# Editing a nanobody against a DUF2442 domain-containing protein

The target, a DUF2442 domain-containing protein from unclassified Gammaproteobacteria: MIAKVQDLKISASHEGIAEVLLTIKHDNGGLTQVPLDYFAITSLMESCQVESIEGIVGTEWDKVRDAIESSHNR

The starting nanobody (VHH): QVQLQESGGGLVQAGGSLRLSCAASGRISSIVVFGWFRQAPGKEREFVATILWKFPFTYYTDSVKGRFTISRDNAKNTVYLQMNSLKPDDTAVYYCAAKGRERDSSGNLKPYAYWGQGTQVTVSS

The site centers on a target helix bearing Tyr38, Phe39, Ile41, Thr42, Met45 and Glu46, with Asp37 just before it. Strand and loop residues between Ile10 and Val20 adjoin it, as do Ser71 and His72 on another helix.

All structures and outcomes here are computed, and none is measured. Residues are numbered sequentially along each chain, without an antibody numbering scheme. Every edit is to the nanobody, and each trial is compared with the best design so far.

## Trial 1: R103M

What happens when methionine replaces Arg103 in CDR3?

Result: The edit is computed to be strongly unfavorable. Arg103 forms a salt bridge with target Asp37 and lies against His72, whereas the variant cannot be placed reliably. Methionine is long but uncharged, suggesting that the charge matters.

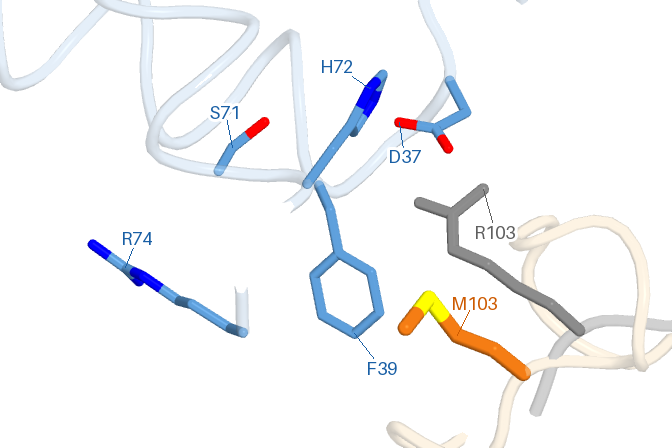
R103M near target Asp37, Phe39 and His72, with the old side chain gray, the new one orange and target residues blue. Here and below, any dashes link polar atoms that lie close in one sampled model; the description keeps to bonds found in a majority of the models.

## Trial 2: Y112F

How does phenylalanine fare in place of CDR3's Tyr112?

Result: It is computed to be highly unfavorable. Tyr112 rests on target Gly16 and Ile17 and hydrogen-bonds to the Gly16 backbone. With only the hydroxyl removed, the binding mode becomes uncertain, so this loop may prefer a ring with a polar group.

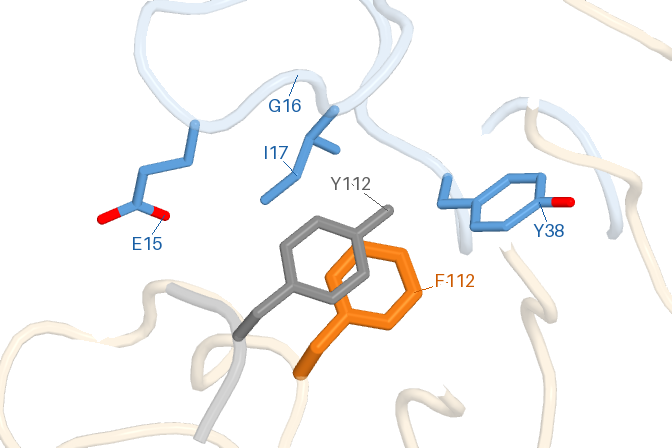
Y112F beside target Glu15, Gly16 and Ile17.

## Trial 3: L52Q/Y112E

What follows from glutamine at CDR2 position 52 and glutamate at 112?

Result: The pair is computed to be very unfavorable, with no dependable pose. Leu52's nonpolar contact with target Tyr38 and Tyr112's ring against Gly16 both give way to polar side chains. Either edit could be responsible.

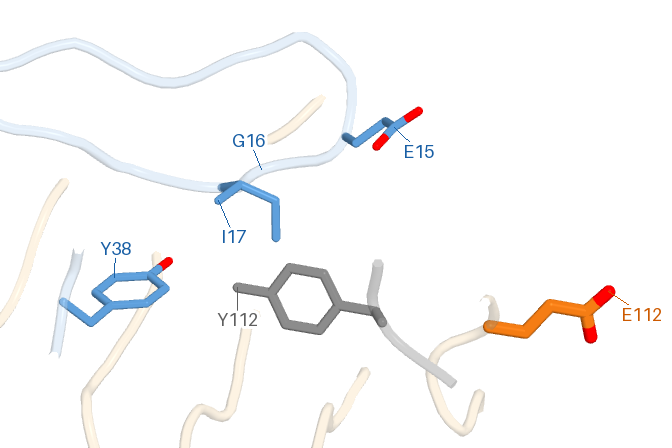
Y112E, laid onto the earlier design's pose, near target Glu15, Gly16 and Ile17.

## Trial 4: R103Q

What is the effect of glutamine at position 103?

Result: This substitution is computed to be strongly unfavorable, and the complex is poorly defined. Glutamine can hydrogen-bond but cannot reproduce the salt bridge to target Asp37, again pointing to a need for positive charge.

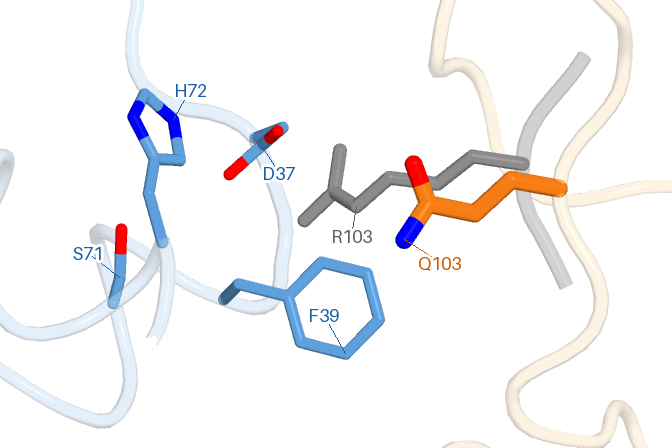
R103Q near target Asp37, Phe39 and His72.

## Trial 5: V32L

How does the design respond to leucine in place of CDR1's Val32?

Result: The edit is computed to be favorable and is carried forward. Valine meets only target Phe39, while leucine also reaches Tyr38 and Thr42, plausibly covering the helix better. Elsewhere, nanobody Lys54 gains a salt bridge with target Glu46 and nanobody Phe57 reaches target Ile53, though a few contacts around the target's strands lapse.

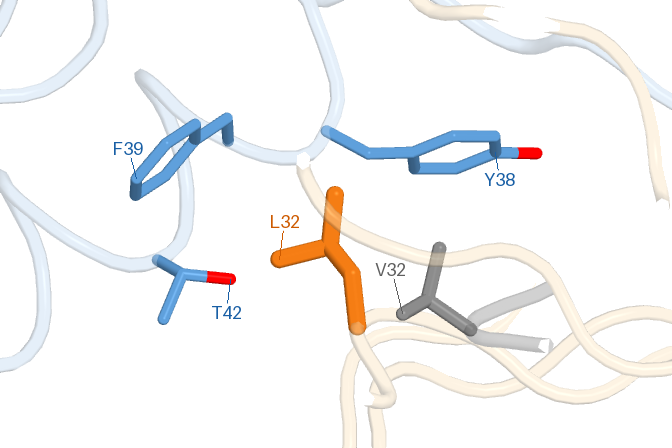
V32L beside target Tyr38, Phe39 and Thr42.

## Trial 6: L109R

What happens when CDR3's Leu109 becomes arginine?

Result: Arginine is computed to be highly unfavorable. Leucine sits against target Asp37, Tyr38 and Phe39, but the variant has no trustworthy placement. A long, charged side chain may suit this largely aromatic patch poorly.

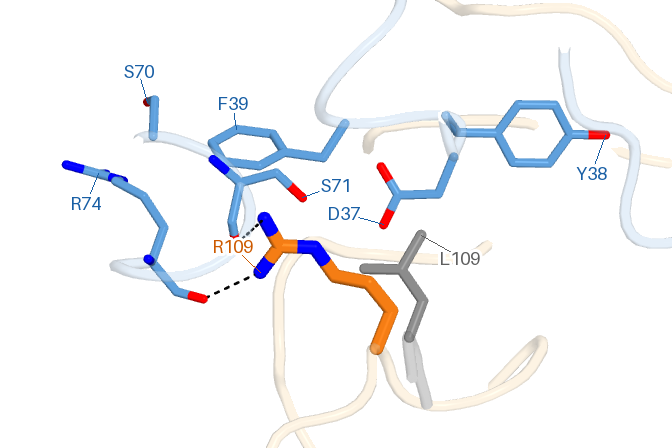
L109R near target Asp37, Tyr38, Phe39 and Ser71.

## Trial 7: S30G

What does glycine do in place of Ser30 in CDR1?

Result: The change is computed to be very unfavorable, leaving the pose uncertain. Ser30 has no lasting contact with the target, so contacts do not explain this. Glycine's flexibility might unsettle the loop.

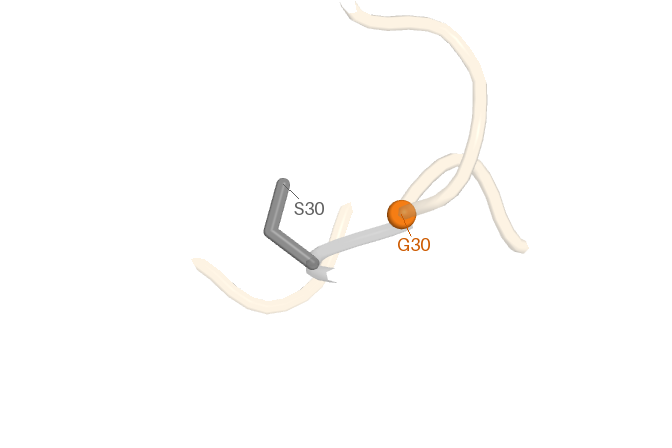
S30G, with no target residue close enough to be drawn.

## Trial 8: P56D/Y112W

How do aspartate at CDR2 position 56 and tryptophan at 112 fare together?

Result: The pair is computed to be favorable, and both edits join V32L. Position 56 only grazes target Glu51, before and after. Trp112 gives up tyrosine's hydrogen bond to target Gly16 and just brushes Glu15 and Gly16, so that bond is not indispensable. Nanobody Tyr59 regains target Ser11 and nanobody Lys99 reaches target Tyr38, which nanobody Phe57 leaves. These shifts offer no clear explanation, and neither edit can be credited alone.

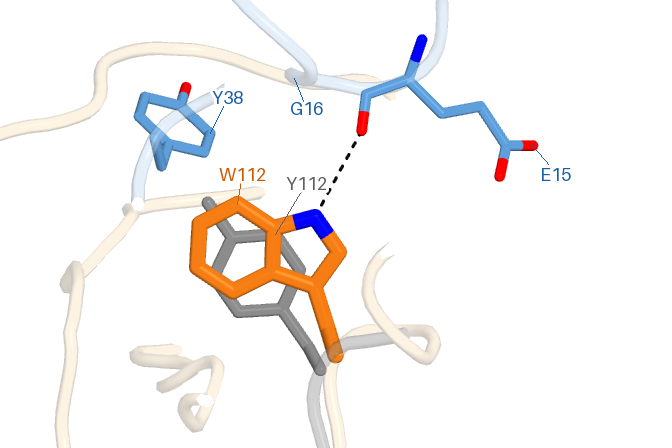
Y112W near target Glu15, Gly16 and Tyr38.

## Trial 9: L109R

What does arginine at 109 do in this updated design?

Result: Again it is computed to be strongly unfavorable. Arg109 keeps target Phe39 and hydrogen-bonds to the backbone of Ser71 and Arg74, but loses leucine's contacts with Asp37 and Tyr38. Nanobody Arg103 also loses its salt bridge to target Asp37, suggesting that the new arginine disturbs the existing one.

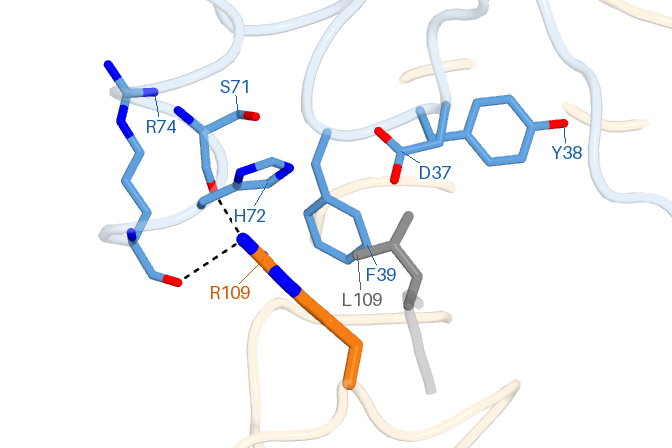
L109R among target Asp37, Phe39, Ser71 and Arg74.

## Trial 10: V33I

How does isoleucine compare with Val33 in CDR1?

Result: Isoleucine is computed to be unfavorable. Both residues touch target Tyr38, but nanobody Lys99 and Leu109 now lose that ring, and nanobody Tyr59 loses target Ser11. The extra carbon may crowd a snug spot.

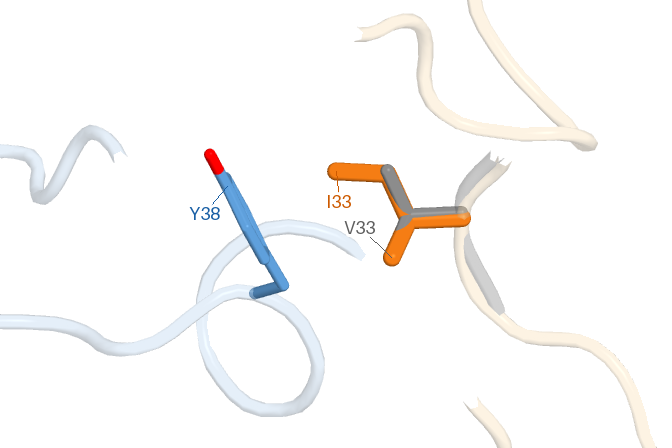
V33I beside target Tyr38.

## Trial 11: V33I/L109R

What happens when isoleucine at 33 and arginine at 109 are combined?

Result: Together they are computed to be very unfavorable. Ile33 still meets target Tyr38, which position 109 no longer does. Arg109 forms a salt bridge with target Asp37 while nanobody Arg103 loses its own, so the pairing merely changes hands. A new backbone hydrogen bond between nanobody Asp56 and target Glu51 evidently does not compensate.

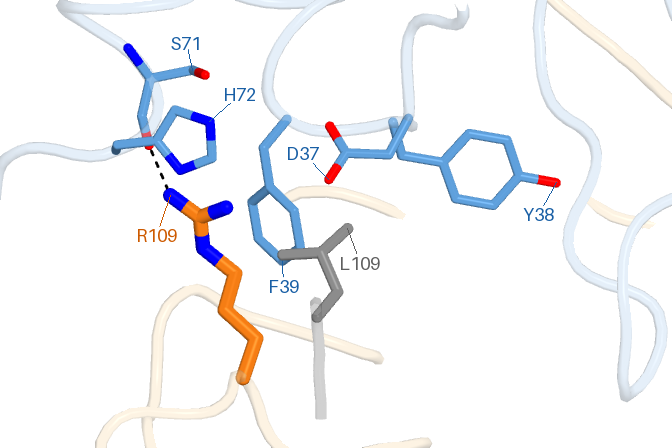
L109R near target Asp37, Tyr38, Phe39 and Ser71.

## Trial 12: A113R

What follows when arginine replaces CDR3's Ala113?

Result: The edit is computed to be roughly neutral and is not kept. Neither side chain engages the target consistently, which probably explains the tolerance.

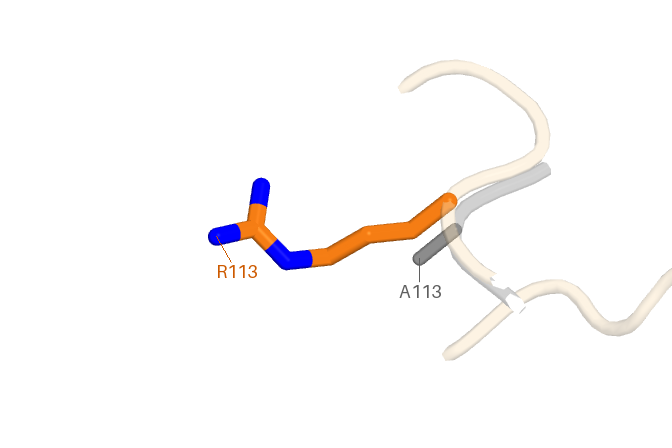
A113R, with no target residue near enough to be drawn.

## Trial 13: K99F

How does phenylalanine fare in place of Lys99 in CDR3?

Result: The swap is computed to be unfavorable. Lysine touches target Tyr38, and phenylalanine adds Ile17 and Phe39. However, nanobody Arg103 loses its links to target Asp37, Phe39 and Ser71 and sits near the like-charged target Arg74. That disruption seems to outweigh the added nonpolar contact.

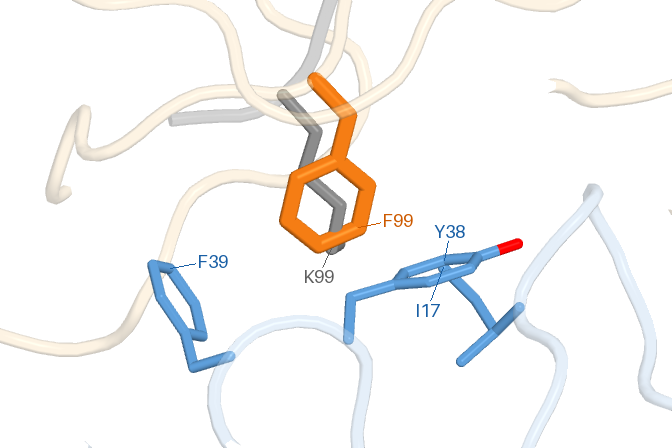
K99F among target Ile17, Tyr38 and Phe39.

## Trial 14: W112N

What is the effect of asparagine at position 112?

Result: Asparagine is computed to be highly unfavorable, and no reliable complex emerges. Trp112 only skims target Glu15 and Gly16, so direct contacts explain little. Its bulk may support CDR3 in a way that a small polar residue cannot.

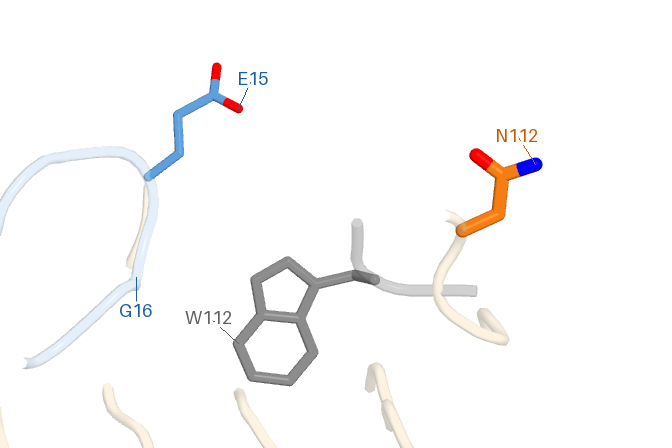
W112N, laid onto the earlier design's pose, near target Glu15 and Gly16.

## Trial 15: L52G/D56H

What do glycine at 52 and histidine at 56 do in CDR2?

Result: The combination is computed to be strongly unfavorable, with an unresolved binding mode. Glycine removes the leucine side chain lying against target Tyr38, while Asp56 has only a marginal contact with target Glu51. Losing leucine is the likelier cause, but it is not tested alone.

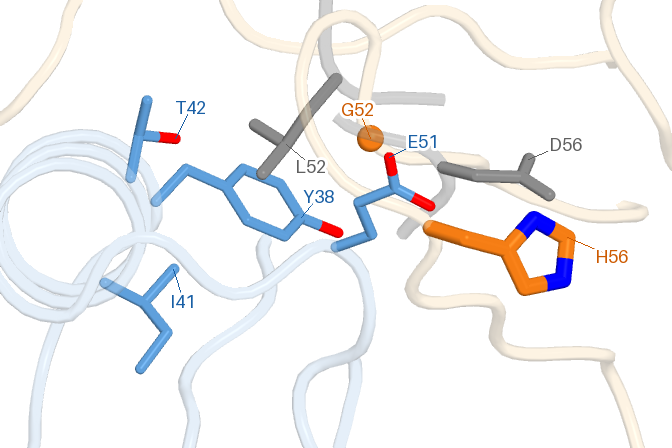
L52G/D56H near target Tyr38, Ile41, Thr42 and Glu51.

## Trial 16: K54I/Y59E

How do isoleucine at 54 and glutamate at 59 affect CDR2?

Result: These edits are computed to be very unfavorable, and the variant's placement is doubtful. Isoleucine cannot keep Lys54's salt bridge with target Glu46. Glutamate replaces a tyrosine that covers target Ile10, Ser11, Ala12 and Ala18 and hydrogen-bonds to the Ala12 backbone. Either loss could account for the outcome.

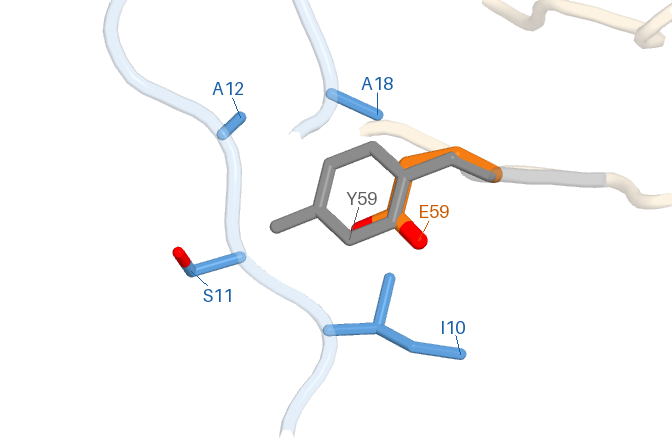
Y59E, laid onto the earlier design's pose, near target Ile10, Ser11, Ala12 and Ala18.

## Trial 17: F55V

What happens when valine replaces Phe55 in CDR2?

Result: Valine is computed to be favorable and is kept. It retains phenylalanine's contacts with target Thr42 and Met45 but not Glu46. Nanobody Leu52 now reaches target Ile41, and nanobody Phe57 returns to target Tyr38. Some contacts lapse, including nanobody Leu32's with target Thr42, but the smaller side chain may let CDR2 settle better against the helix.

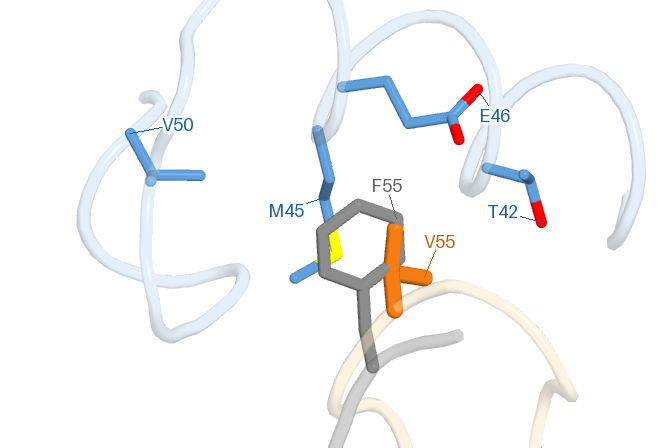
F55V beside target Thr42, Met45 and Glu46.

## The final design

The best design overall carries V32L/F55V/P56D/Y112W: QVQLQESGGGLVQAGGSLRLSCAASGRISSILVFGWFRQAPGKEREFVATILWKVDFTYYTDSVKGRFTISRDNAKNTVYLQMNSLKPDDTAVYYCAAKGRERDSSGNLKPWAYWGQGTQVTVSS

It is computed to be far more favorable than the start, with a confidently predicted interface in which nanobody Trp112 hydrogen-bonds to the backbone of target Glu15.

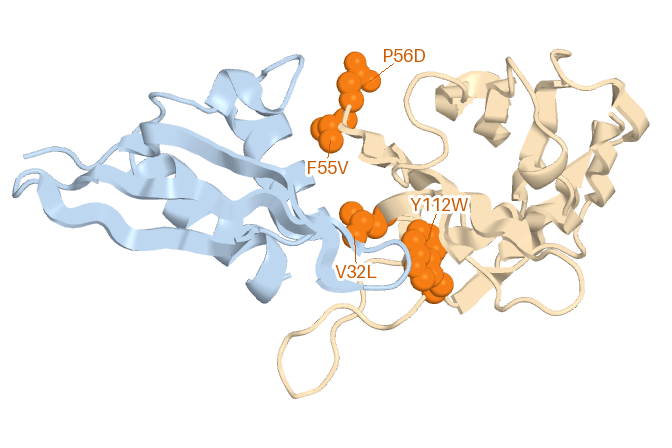
The final complex, target pale blue and binder pale orange, with side chains that differ from the start as orange spheres.

## What this target wants from a binder

The predictions favor well-fitted nonpolar side chains along the target helix: nanobody Leu32, Val33, Leu52 and Leu109 around target Tyr38 and Phe39, and a compact Val55 against target Thr42 and Met45. The better designs also keep nanobody Phe57 and Tyr59 over the target's strands, though neither is tested alone.

Among polar contacts, the predictions favor nanobody Arg103 paired with target Asp37. Nanobody Lys54 opposite target Glu46 has weaker support. Position 112 appears to need a large aromatic residue with a hydrogen-bond donor, tyrosine or tryptophan, beside the target's Glu15–Gly16 loop.

The predictions argue against neutral residues at nanobody position 103, arginine at 109, isoleucine at 33, phenylalanine at 99, phenylalanine or asparagine at 112, and glycine at 30. Added contacts seem to be a poor trade when they cost Arg103 its salt bridge.